Student: How can a binder hold on to a surface of strands and loops where hydrophobic side chains lie among acidic and basic ones? That is the problem posed by an HTH crp-type domain-containing protein from Oscillospiraceae.

The target, possibly one domain of that protein: MNLIEYEGKKVRIIDTEKRVWEGKVTDYIYPEDNEPEEIESIIIKCKVGRFPGRSIEFTAPEIESIKVLE

The starting 93-residue minibinder: SAAERARVVERIAEIRKEFRKISREKLARIERRQNGEGESPEEDAAADEANRQEGQALIAEMEALAEAHPELSSKFESLRKTLNAFMENFMND

In silico complex, binder last:
């Protein structure tokens, strides 16, 4: 999974706990900027669900599936 | 110097990590409250204020580093965007 391709796009994420998240990817974080795991991550600004308008970060292992909505 | 630049870049990564931690703590409190499992309102408010103060201190440190290291302006611009997004998580209670 290469999360950088989703930066700036609207996505639907299913996390490893089967929760569904929808929002715009507002940031991509390179592996070397994440300590201690050095694993890439993205931040989405949630549109719907439990945290509308709030930002949440997903590391690659936390994402079961990600799909571009537009 | 190269050593000083490397120390600043490392501190940028640490600031991002600490901000990620306090943002996740806030979202966890919101989720527990939505599920009827929250702490007392007084305890939640104190935790929210502590996270806000921690976040504001990290932002102040980042801005001081950015002023001292204009050669790293693009890294600080990226970090500032991320930190501002996370601070909004504390504004919608």
């Amino acid at each position: 999974m290469n999360l950088i391709e989703y930066e700036g796009k609207k996505v639907r994420i299913i996390d490893t706990e089967k929760r569904v998240w929808e929002g715009k990817v507002t940031d991509y974080i390179y592996p070397e900027d994440n300590e201690p795991e050095e694993i890439e991550s993205i931040i989405i600004k949630c549109k719907v669900g439990r945290f509308p308008g709030r930002s949440i970060e997903f590391t690659a292992p936390e994402i079961e599936s990600i799909k571009v909505l537009e | 110097s190269a050593a000083e630049r490397a120390r600043v870049v490392e501190r940028i990564a640490e600031i991002r990590k600490e901000f990620r931690k306090i943002s996740r703590e806030k979202l966890a409190r919101i989720e527990r409250r939505q599920n009827g499992e929250g702490e007392s309102p007084e305890e939640d408010a104190a935790a929210d204020e502590a996270n806000r103060q921690e976040g504001q201190a990290l932002i102040a440190e980042m801005e001081a580093l950015a002023e001292a290291h204009p050669e790293l302006s693009s890294k600080f611009e990226s970090l500032r965007k991320t930190l501002n997004a996370f601070m909004e998580n504390f504004m919608n209670d």

Tutor: It has to cover nonpolar surface while finding partners for the polar groups it buries. The structures here, and the direction of every change in binding, come from computation and have no experimental confirmation.

Student: What happens with the binder mutations S78N and N89R?

Tutor: The pair is predicted to be deleterious. In helix 3, Ser78 grazes the target's Asp27, while Asn89 makes backbone-mediated hydrogen bonds with the target's Arg54 and Ser55. The mutant has no reliable placement, so its contacts are unknown, and neither mutation can be blamed alone.

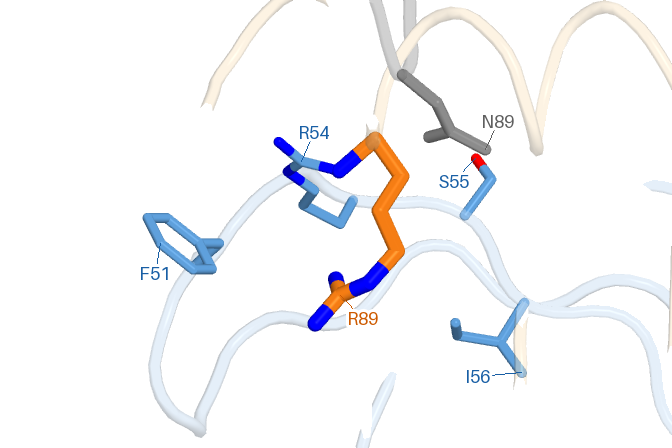
N89R near target Phe51, Arg54, Ser55 and Ile56, with the old side chain gray, the new one orange and target residues blue. Only one of the repeated predictions is pictured each time, with dashes for its possible hydrogen bonds; the description keeps to bonds found in a majority of the models.

Student: And Q34R, in helix 1?

Tutor: It scores level with the start. Arginine keeps glutamine's hydrogen bond to the backbone of target Arg50 and also rests against target Phe51, without evident benefit.

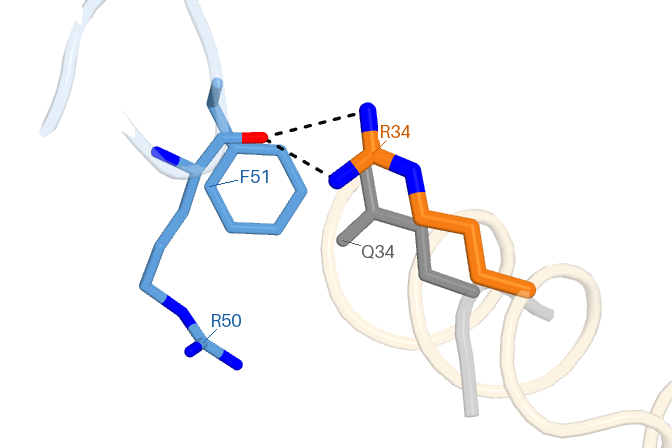
Q34R beside target Arg50 and Phe51.

Student: What does R20E do?

Tutor: It is predicted to be neutral. This helix 1 arginine hydrogen-bonds to target Asn34 and forms a salt bridge with target Glu57. Glutamate loses both and brings like charges together, so the contacts don't explain the tolerance.

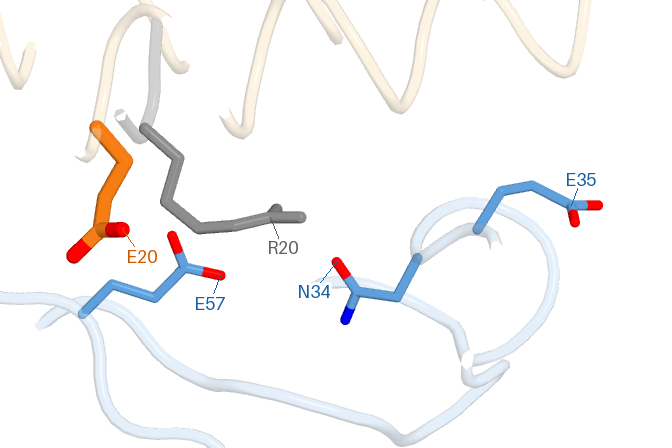
R20E with target Asn34, Glu35 and Glu57.

Student: How about E10D, earlier in that helix?

Tutor: The modelled interaction hardly changes. Glu10 only brushes target Glu35, and aspartate leaves a negative charge nearby at no apparent cost.

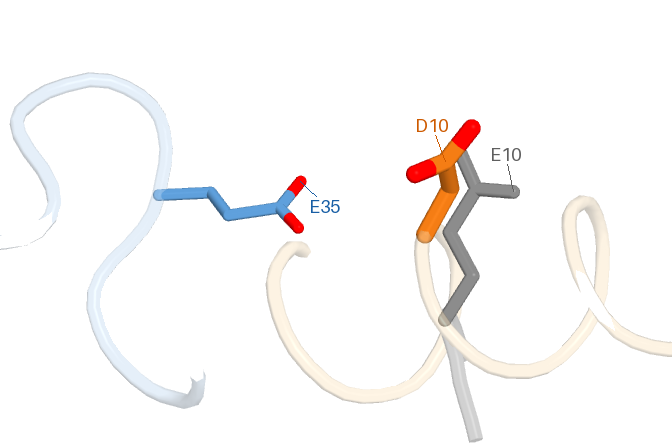
E10D near target Glu35.

Student: And N92D, in the binder's terminal loop?

Tutor: It is about equal by the score. A backbone hydrogen bond to target Arg54 disappears, and the new acid finds no lasting partner.

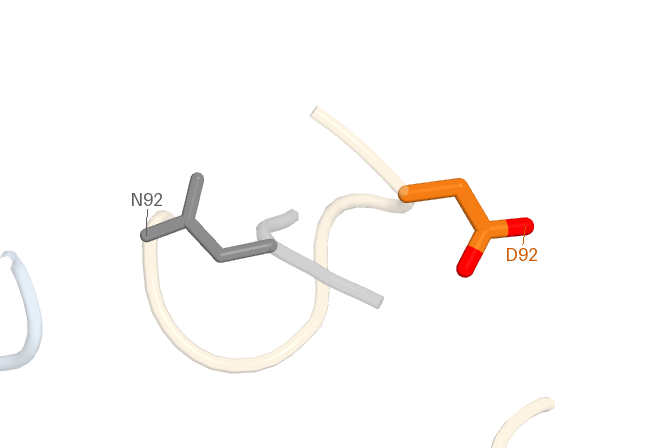
N92D, with the old binder overlaid on the new pose.

Student: What about E14D?

Tutor: The prediction is neutral. Neither acid at this helix 1 position engages the target consistently.

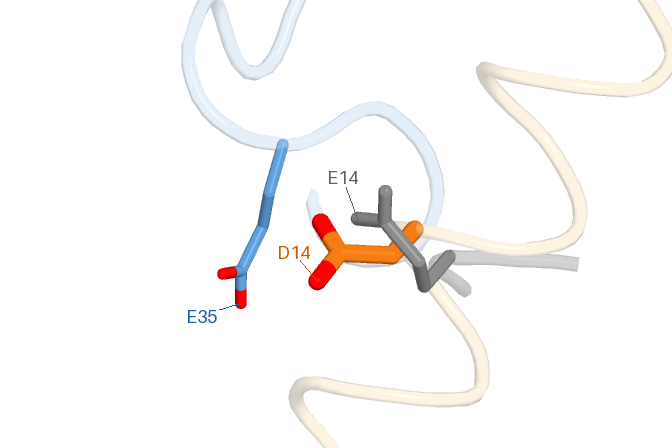
E14D with target Glu35.

Student: Suppose the mutation is E10N.

Tutor: That scores alongside the start. Asparagine drops the charge and the faint contact with target Glu35. Together with the aspartate result, this suggests position 10 contributes little.

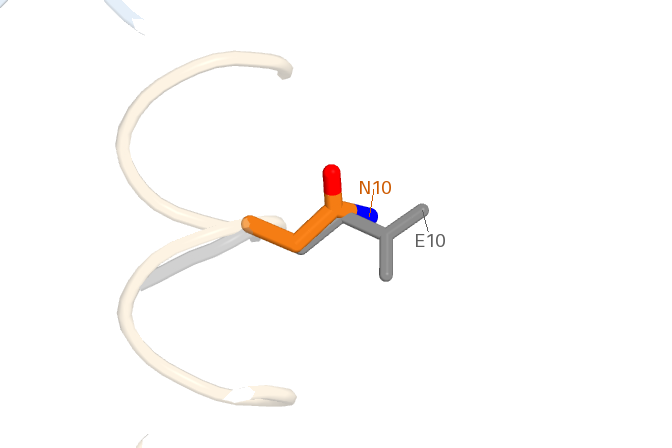
E10N, with the old binder superimposed on the new pose.

Student: What of E63D with E77A?

Tutor: They are predicted to be neutral together. These positions, in helices 2 and 3, have no persistent target contact before or after.

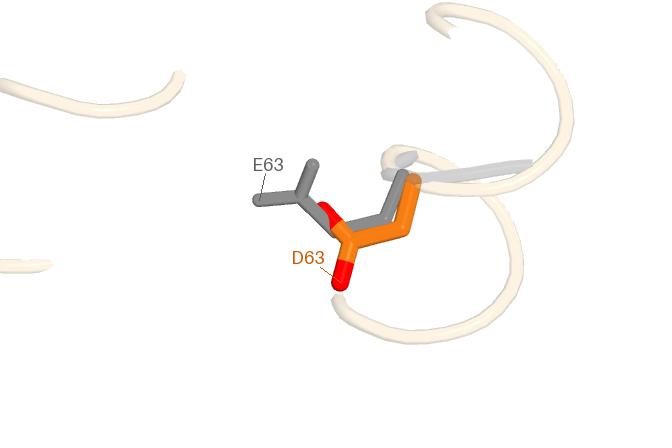
E63D, with the old binder laid over the new pose.

Student: And K26Q with N35Y, both in helix 1?

Tutor: The modelled interaction stays about as strong. Glutamine removes a positive charge near target Arg54, which might ease repulsion, but neither new residue holds on to the target. Elsewhere, some contacts form and others break.

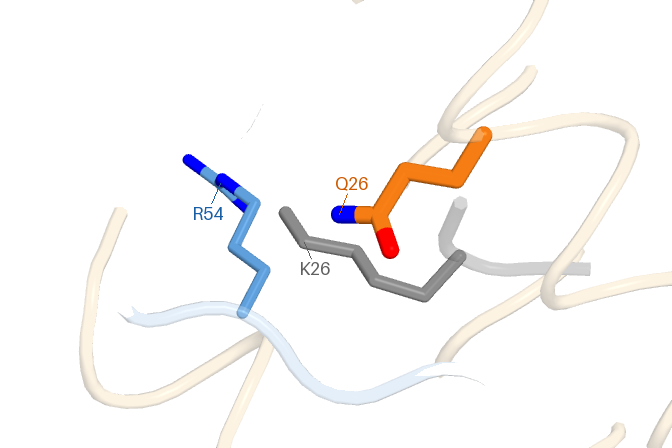
K26Q near target Arg54.

Student: How does E88Y fare?

Tutor: About the same by the score, so the start remains the best design so far. Helix 3 gives up a salt bridge to target Lys45, and tyrosine merely skims target Gly53 and Arg54. That bridge seems dispensable.

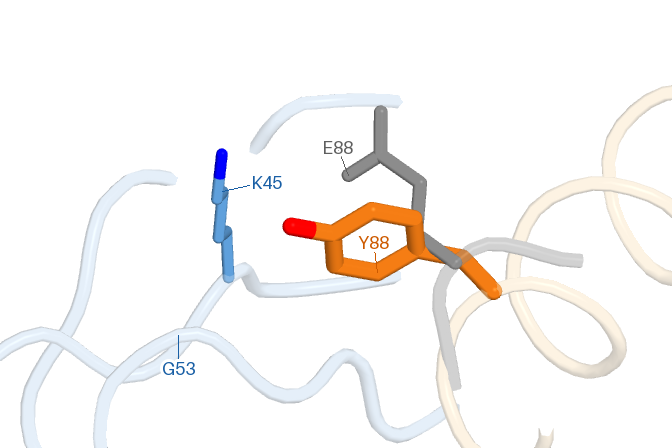
E88Y with target Lys45 and Gly53.

Student: What about E31A, in helix 1?

Tutor: The modelled interaction gets much stronger, and this becomes the best design so far. Glu31 lies against target Arg50 and Phe51, forming a salt bridge with the arginine. Alanine keeps the Phe51 contact and hydrogen-bonds to Arg50 through its backbone. The binder's Gln34 gains a hydrogen bond to that arginine too, although helix 3 loses some contacts. A small side chain may let Arg50 settle closer to the helix, which could be worth more than an exposed ion pair.

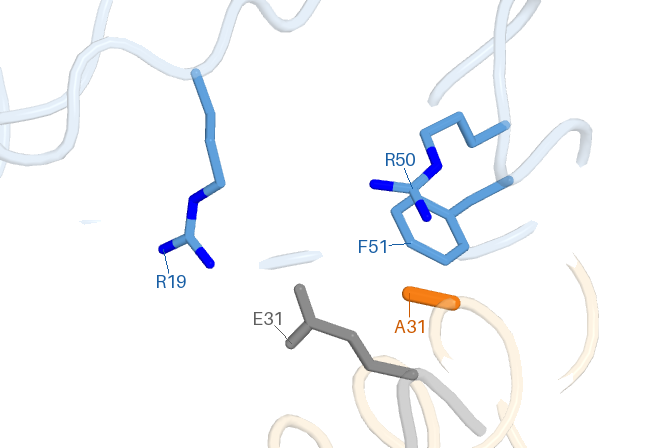
E31A with target Arg19, Arg50 and Phe51.

Student: With Ala31 carried forward, what does K81N do?

Tutor: It scores far below the best design so far. From helix 3, Lys81 lies along target Asp27 and donates a hydrogen bond to the backbone of target Tyr28. Asparagine scarcely reaches Asp27 and loses the bond, probably because it is too short. The binder's Arg16 and Arg24 also shed contacts.

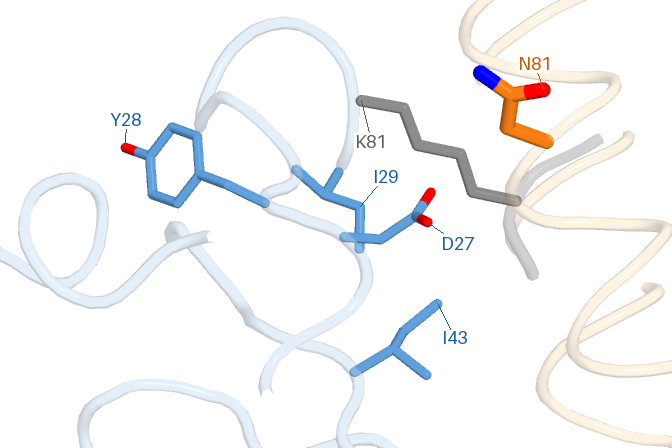
K81N with target Asp27, Tyr28, Ile29 and Ile43.

Student: And L27I together with I30E?

Tutor: That design is predicted to be strongly deleterious. Leu27, in helix 1, nestles among target Trp21, Phe51, Arg54 and Ile56, and isoleucine loses Trp21. Glu30 still touches Phe51, but swaps packing against Arg54 for a salt bridge. Poorer cover of this largely hydrophobic patch is a plausible cause, though the two mutations aren't separated.

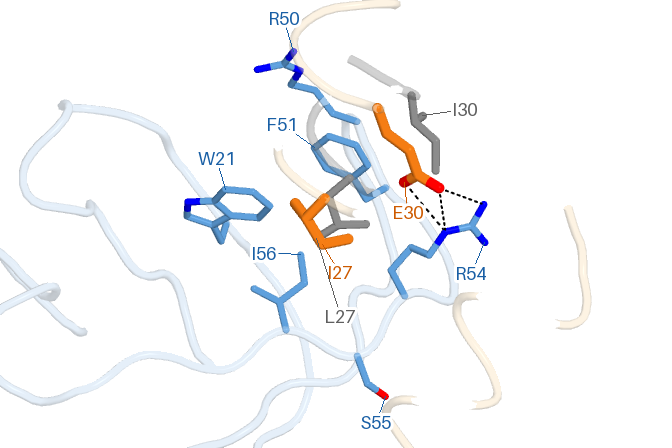
L27I and I30E among target Trp21, Phe51, Arg54 and Ile56.

Student: What happens with N92L?

Tutor: It comes out neutral in the prediction and isn't kept. In the best design so far, Asn92 only grazes target Gly53 and Arg54. Leucine touches both more fully, but added packing from this loop apparently counts for little.

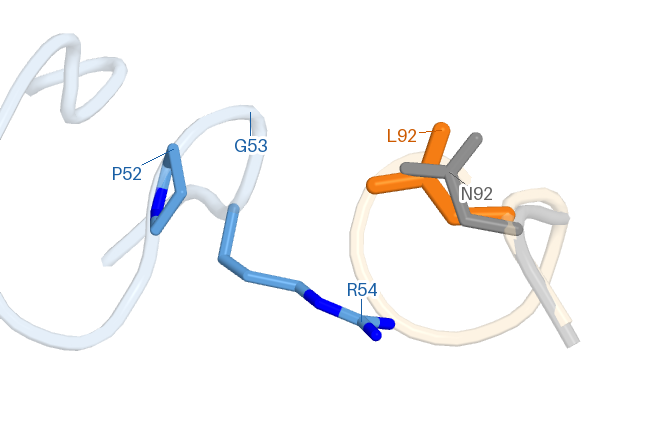
N92L beside target Pro52, Gly53 and Arg54.

Student: How about I59K with F90Y?

Tutor: This design is superior by the score, and both mutations are carried forward. Position 59, in helix 2, has no stable target contact either way, and position 90, in helix 3, loses a faint touch on target Arg54. The binder's Lys81 gains packing with target Ile29, but the contacts offer no clear explanation, and neither mutation can take the credit alone.

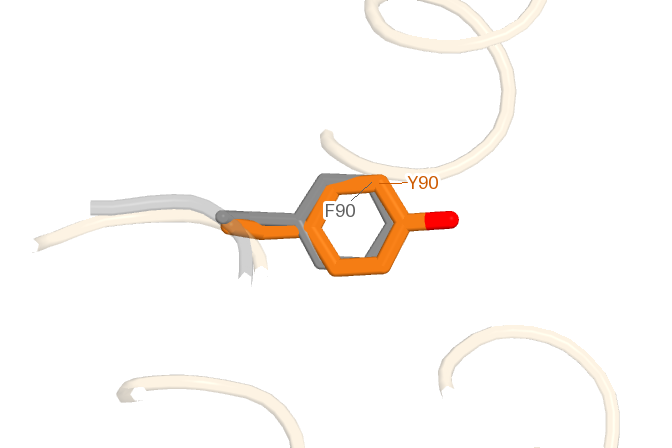
A close view of F90Y.

Student: And S78A, in helix 3?

Tutor: It is predicted to be beneficial and joins the best design so far. Serine sits against target Asp33, whereas alanine lightly touches both that residue and target Ile29. In helix 1, Ala13 gains packing with target Glu35 and Pro36, and Arg16 with target Asn34. Alanine favors helices and may help the binder seat itself on this acidic loop.

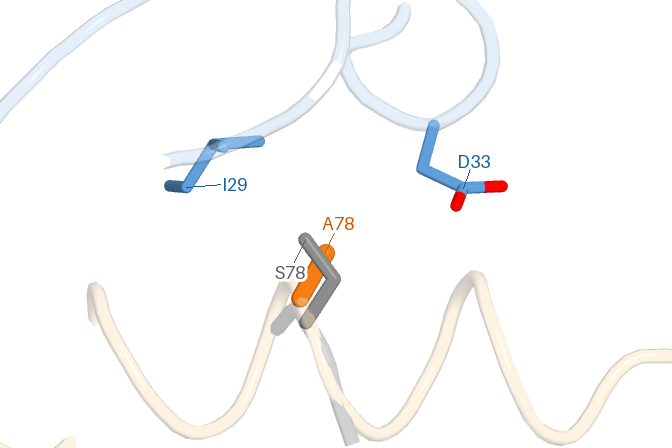
S78A near target Ile29 and Asp33.

Student: What does R24E do?

Tutor: The modelled interaction gets much weaker. Arg24, in helix 1, lies against target Ile56, hydrogen-bonds to the backbone of target Glu57 and forms a salt bridge with target Glu62. Glutamate keeps none of this, presumably because it is shorter, cannot donate that bond and repels the acid.

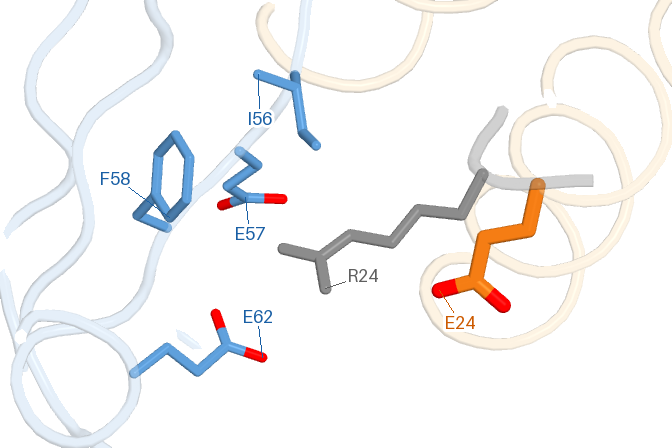
R24E with target Ile56, Glu57, Phe58 and Glu62.

Student: Which design is best overall?

Tutor: The one carrying E31A, I59K, S78A and F90Y, which scores far above the start and has a confidently predicted interface.

Its sequence: SAAERARVVERIAEIRKEFRKISREKLARIARRQNGEGESPEEDAAADEANRQEGQALKAEMEALAEAHPELSSKFEALRKTLNAFMENYMND

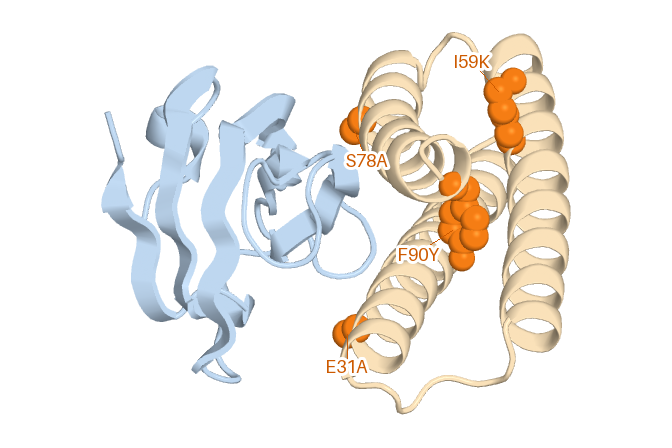
The final complex, with the target pale blue, the binder pale orange and side chains that differ from the start as orange spheres.

Student: So what does this target want from a binder?

Tutor: The predictions favor an interface carried by helices 1 and 3. Against the patch around target Phe51, they favor nonpolar Leu27 and Ile30, followed by a small Ala31, whose backbone joins Gln34 and Asn35 in hydrogen-bonding to target Arg50. They favor long, basic side chains at binder positions 24 and 81, both reaching the target's backbone. Beside the target's acidic loop, they prefer alanine to serine at position 78. The binder's Arg16, Arg20 and Lys75 form salt bridges with that loop, although position 20 tolerates charge reversal in the starting design. Lys59 and Tyr90 are favored as a pair, for unclear reasons.

The predictions argue against an acid at 24, shortening Lys81 to asparagine, and the pairs L27I with I30E and S78N with N89R. A salt bridge alone is a poor guide here, since the largest predicted gain comes with giving one up.